Client: What chemical problem does this site on the CHRD domain-containing protein from Gluconobacter pose?

Consultant: It is largely a face of β-strands, where exposed aromatic and aliphatic side chains mingle with small polar residues and charges. A binder has to cover the greasy parts without stranding the polar ones.

Client: The target sequence is: MRSGLLLTALAVGFATTALPASAETIHLFGAFKTEHGATSPIKGSASAMLDTTKDTLSYRYEDNGLSGPVTAAHLHGPAEGGQDAGVIAPIQGPYTTHQKGTLHLTADQVKDVQAGKTYINLHTEKYPDGEARAQLTTELTGHKHHGTD

The starting minibinder is: MPLSDANREKVEKELRRIASEGVDVDEIVRKLERFAGNWDKIDEVIDELPDVSDENRLRLRFLLEFIFEDEYDRRYGQ

How do they meet?

Consultant: The binder's helix 4 lies across the strands, while helix 1 reaches target T25 and the loop around L140. All structures and outcomes here are computed, and none is confirmed by experiment.

Client: What does E55I do in the binder's helix 4?

Consultant: It is predicted to impair binding severely. E55 rests against target F29 and hydrogen-bonds to T141. Isoleucine cannot make that bond, which may matter, but the mutant has no reliable pose to inspect.

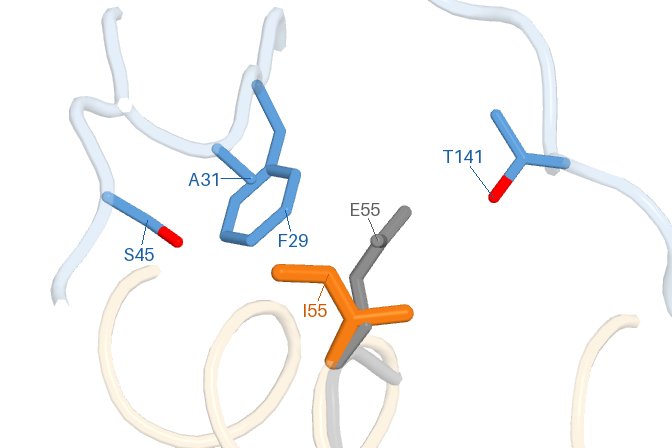
E55I laid onto the earlier pose near target F29 and T141, with the old side chain gray, the new orange and target residues blue. Here and below, any dashes link polar atoms that lie close in one sampled model; the discussion ignores those that don't recur across predictions.

Client: And A6K in helix 1 with R59L in helix 4?

Consultant: This mutant is predicted to bind far more weakly. Position 6 has no steady target contact either way. Leucine at 59 keeps target F29 but trades L140 for S45, and the binder shifts, losing R17's hydrogen bond to the target's T138 backbone. Either mutation could be responsible.

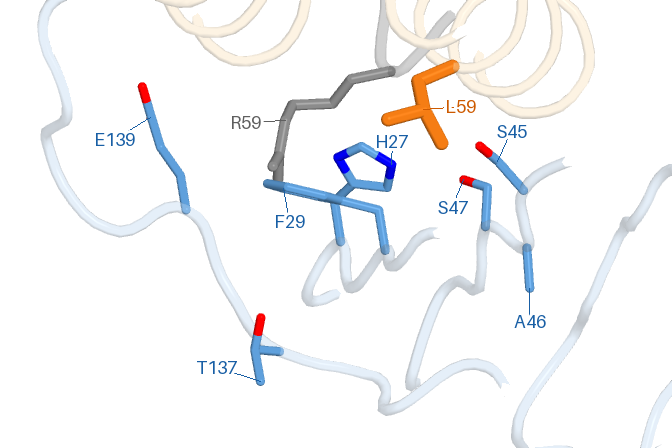
R59L beside target F29, S45 and E139.

Client: What about R16F with N56L?

Consultant: The pair is computed to be unfavorable. Position 16, in helix 1, stays off the target, and position 56, in helix 4, only grazes target L140 before and after. The binder moves and its F62 loses target R60 and Y61, for no evident local reason.

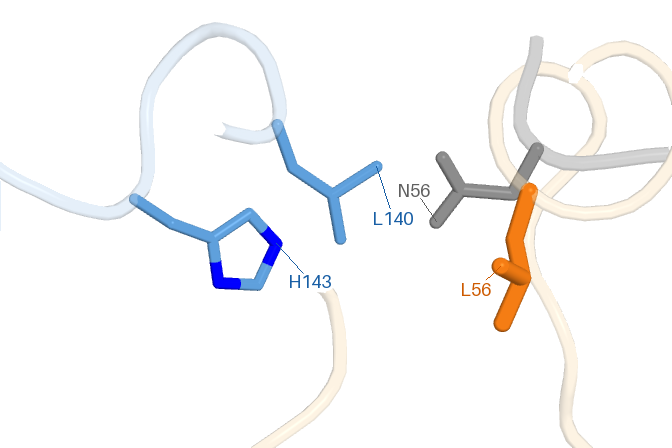
N56L near target L140 and H143.

Client: D5V and S20T?

Consultant: Predicted binding is essentially unchanged. Position 5 in helix 1 makes no lasting contact, and the loop threonine merely brushes target K144. The starting design remains the running best.

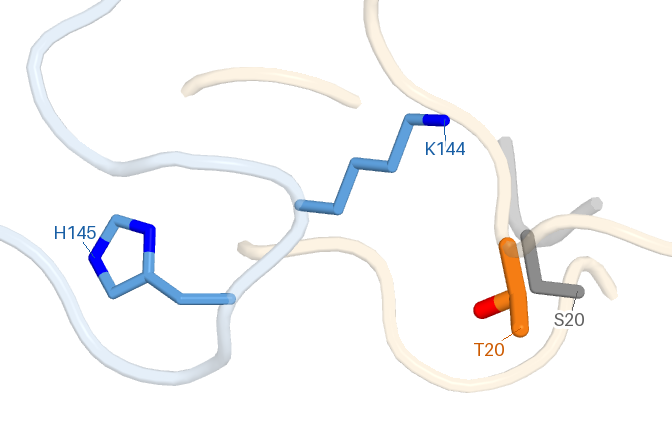
S20T near target K144 and H145.

Client: How does A6E with E69H fare?

Consultant: It is computed to be strongly unfavorable. E69, in helix 4, forms salt bridges with target R60 and K100, which a mostly neutral histidine would replace poorly. With two mutations and no dependable pose, that explanation is tentative.

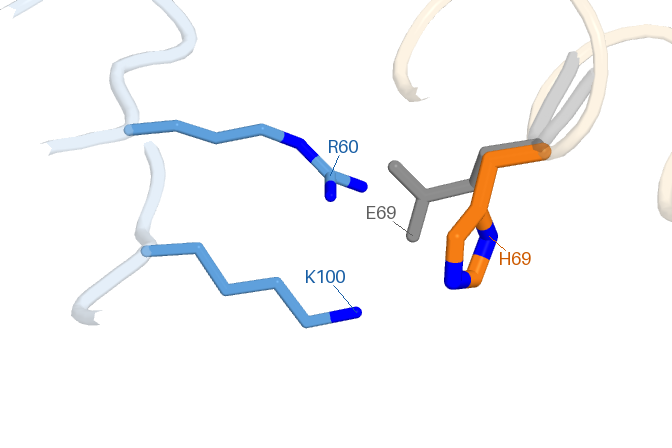
E69H laid onto the earlier pose beside target R60 and K100.

Client: Suppose we combine S53W in a loop with F66Y in helix 4.

Consultant: That is computed to be about neutral. Tryptophan adds packing against target T141 and G142. Tyrosine keeps most of F66's broad seat, including target H27 and M49, and hydrogen-bonds to the backbone of target S47, S58 and R60. The extra contacts bring no clear gain, so neither mutation is kept.

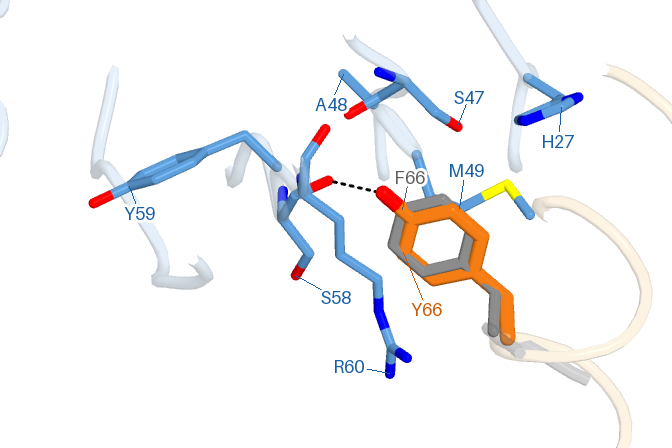
F66Y among target H27, S47, M49, S58 and R60.

Client: What does A6K do alone?

Consultant: It is predicted to impair binding greatly. Neither residue touches the target steadily, yet the pose shifts, and binder R17 and F62 lose target T138 and F29, respectively. The contacts don't reveal why. It does mean the earlier paired loss cannot be pinned on R59L.

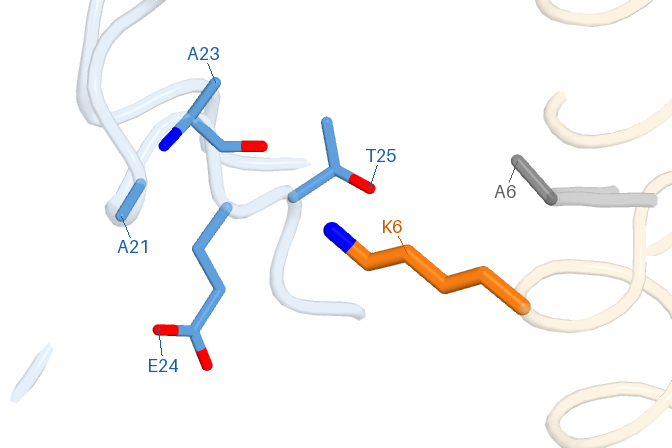
A6K with target A23, E24 and T25.

Client: And N56E?

Consultant: Much weaker binding is predicted. The faint touch on target L140 disappears, the binder moves, and R17 again loses its bond to the target backbone. A charge may sit badly near that leucine, though so small a contact explains little.

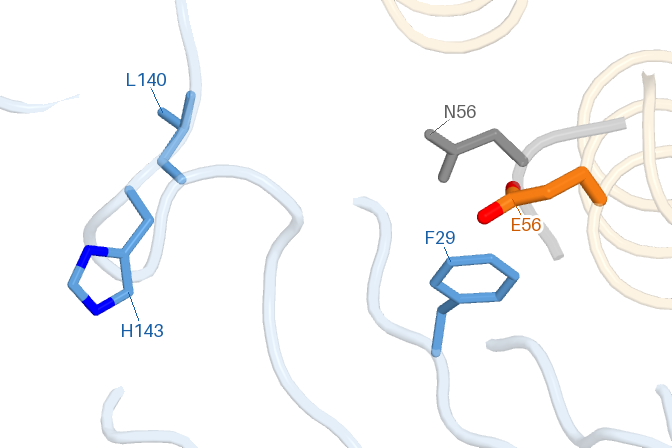
N56E with target F29, L140 and H143.

Client: What happens with K10L and R17M, both in helix 1?

Consultant: Together they are predicted to improve binding, and this mutant becomes the running best. Leucine packs against target T25, where lysine made a hydrogen bond. Methionine keeps arginine's packing on target L140 but gives up the T138 backbone bond, which binder R59 now supplies. Binder E14 also gains a hydrogen bond to target H27, and binder L63 reaches M49. Nonpolar side chains plausibly suit this edge because they cost less to remove from water, but neither mutation can be credited alone.

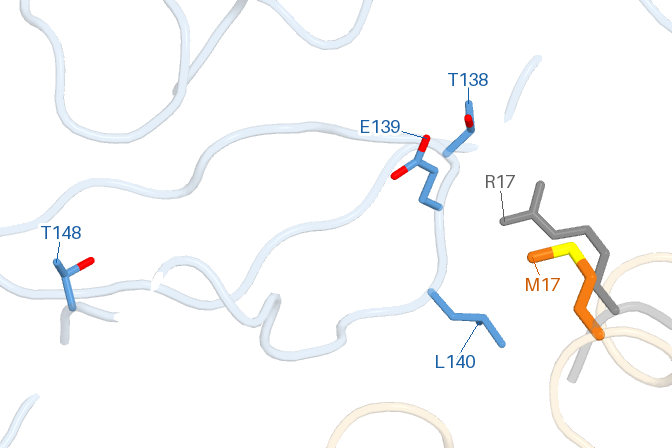
R17M beside target T138, E139 and L140.

Client: On that design, what about E55R with R59H?

Consultant: The mutant is predicted to bind more weakly. Arginine at 55 abandons target F29 and T141 for new partners, including S45 and a salt bridge with D149. Histidine at 59 bonds to target S45 instead of the T138 and E139 backbone. Binder F62 also loses F29, so the new polar contacts apparently fail to repay what is lost.

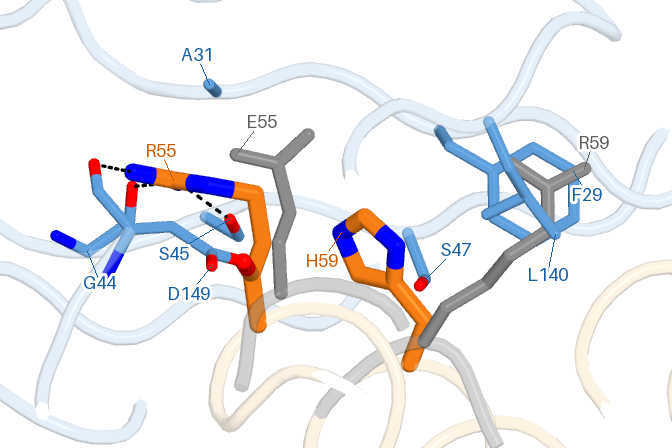
R59H and E55R near target F29, S45, L140 and D149.

Client: E55Q with E69V?

Consultant: This is computed to be unfavorable. Glutamine retains target F29 but loses T141, while valine forfeits both salt bridges and only skims target R60. The pose shifts too. Either missing carboxylate could account for it.

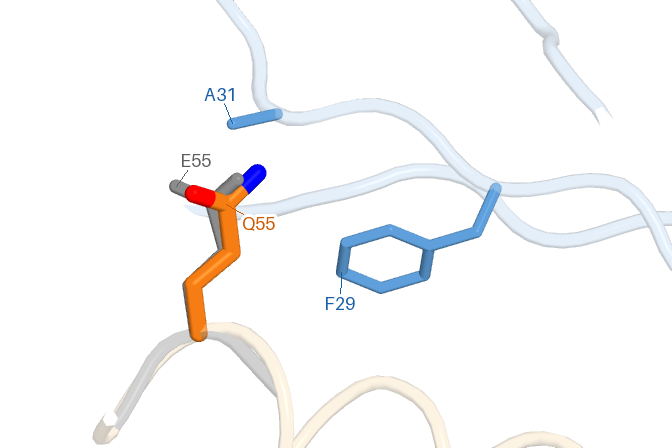
E55Q near target F29 and A31, with the old binder laid onto the new pose.

Client: E14K with F62I?

Consultant: They are predicted to impair binding sharply, and no trustworthy pose emerges. Binder E14 bonds to target H27, while F62 spans target F29, S45, S47 and R60 through E62. Reversing the charge could break the bond, and isoleucine probably covers less surface than the ring.

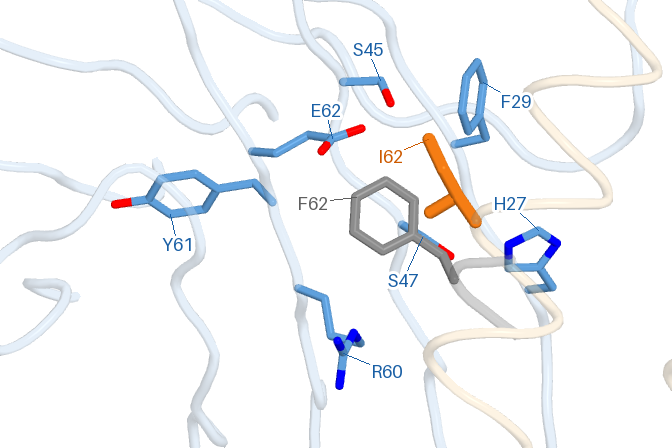
F62I with target F29, S47, R60 and E62.

Client: How about E55D and R59Q?

Consultant: That mutant is predicted to bind far more weakly. The shorter aspartate loses target F29 and T141. Glutamine still packs on F29 and L140, but its hydrogen bonds move from the target loop to S45, S47 and the A46 backbone. Binder L10 and F62 lose contacts as well. Reach may matter at both mutated positions.

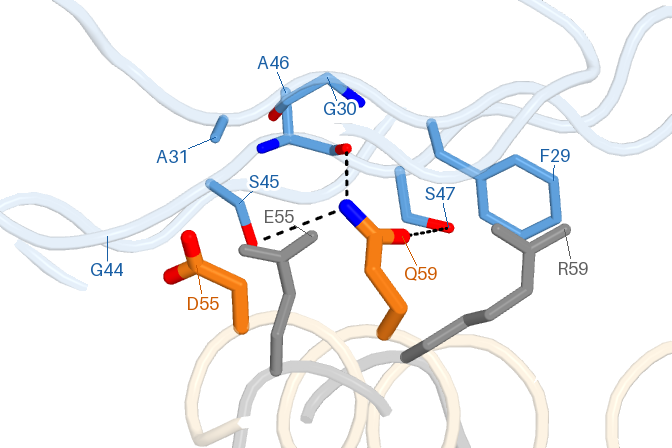
R59Q and E55D near target F29, S45, A46 and S47.

Client: And E9Y in helix 1 with R59H?

Consultant: The combination is computed to be highly unfavorable. Position 9 has no steady contact before or after. Histidine again turns to target S45, losing L140 and the loop backbone, and binder E55 lets go of F29 and T141. This suggests arginine helps hold the loop, although no mutant changes position 59 alone.

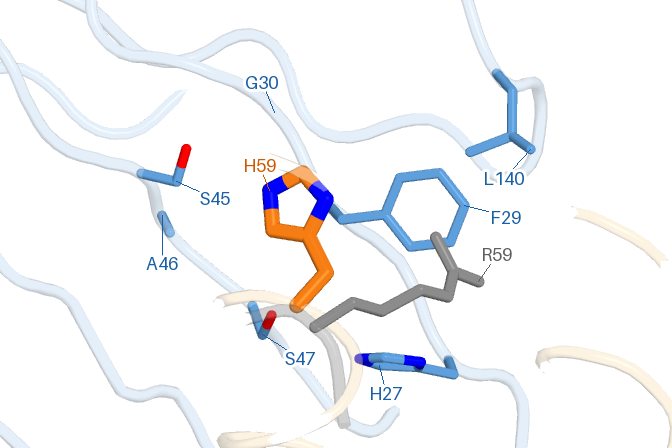
R59H with target F29, S45 and L140.

Client: What does F62Y do?

Consultant: It is predicted to leave binding about the same. The ring keeps most of its packing, and the tyrosine bonds to the backbone of target S45 and E62, while binder E55 loses its T141 bond. The hydroxyl seems tolerated without being useful, so F62 stays.

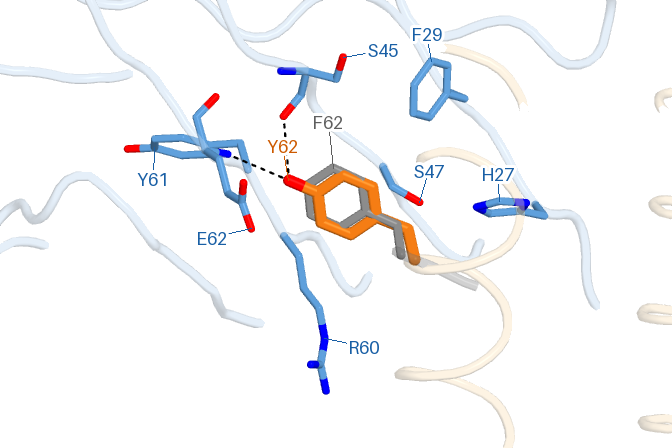
F62Y among target F29, S45, R60 and E62.

Client: And L58E, in helix 4?

Consultant: Tighter binding is predicted, making this the running best. Leucine packs against target F29, and glutamate preserves that contact while adding a hydrogen bond to S45. That bond presumably outweighs having the like charge of target E62 nearby.

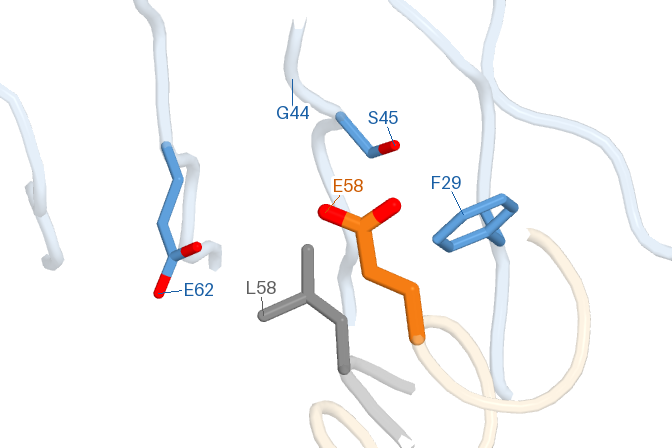
L58E beside target F29, S45 and E62.

Client: What about E14D with R74S?

Consultant: The pair is predicted to impair binding. Aspartate still bonds to target H27, and position 74 in helix 4 stays clear of the target, but binder F66 loses its packing on H27. The shorter acid may disturb the fit around that histidine, though R74S could contribute.

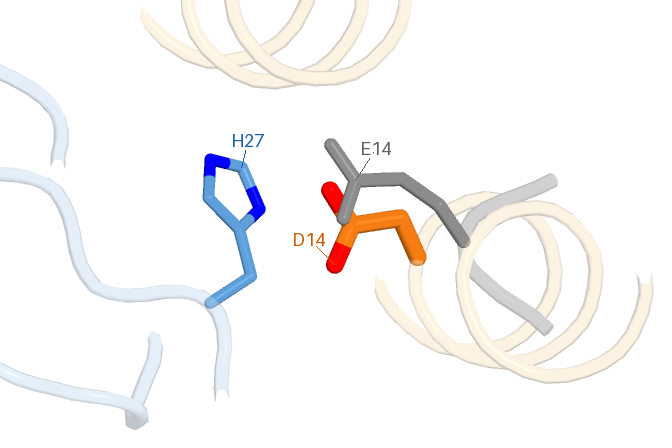
E14D beside target H27.

Client: Which design is best overall?

Consultant: The one carrying K10L, R17M and L58E, which is predicted to bind far more tightly than the start, with a confidently modelled interface.

Its sequence is: MPLSDANRELVEKELRMIASEGVDVDEIVRKLERFAGNWDKIDEVIDELPDVSDENRERLRFLLEFIFEDEYDRRYGQ

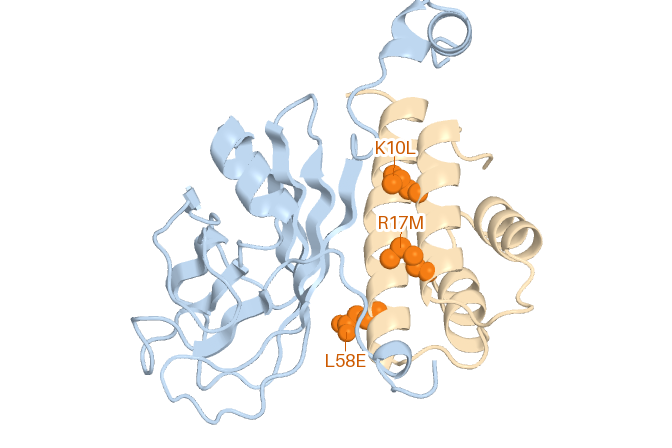
The final complex, with the target pale blue, the binder pale orange and side chains that differ from the start as orange spheres.

Client: So what does this target want from a binder?

Consultant: The predictions favor aromatic rings at binder positions 62 and 66 to cover the strands, with tyrosine tolerated but offering no clear advantage. They favor nonpolar L10 and M17, as a pair, against target T25 and L140, and a long arginine at 59 reaching the T138 backbone. Glutamates suit the polar surroundings: binder 14 with target H27, 55 with T141, 58 with S45, and 65 and 69 with R60, the latter also with K100.

They disfavor isoleucine at 55, lysine at 6 and glutamate at 56. Shortening or replacing E14, R59 or E69, or removing the ring at 62, also looks risky, though that evidence comes from paired mutations. Additional contacts seem most useful when the existing packing survives.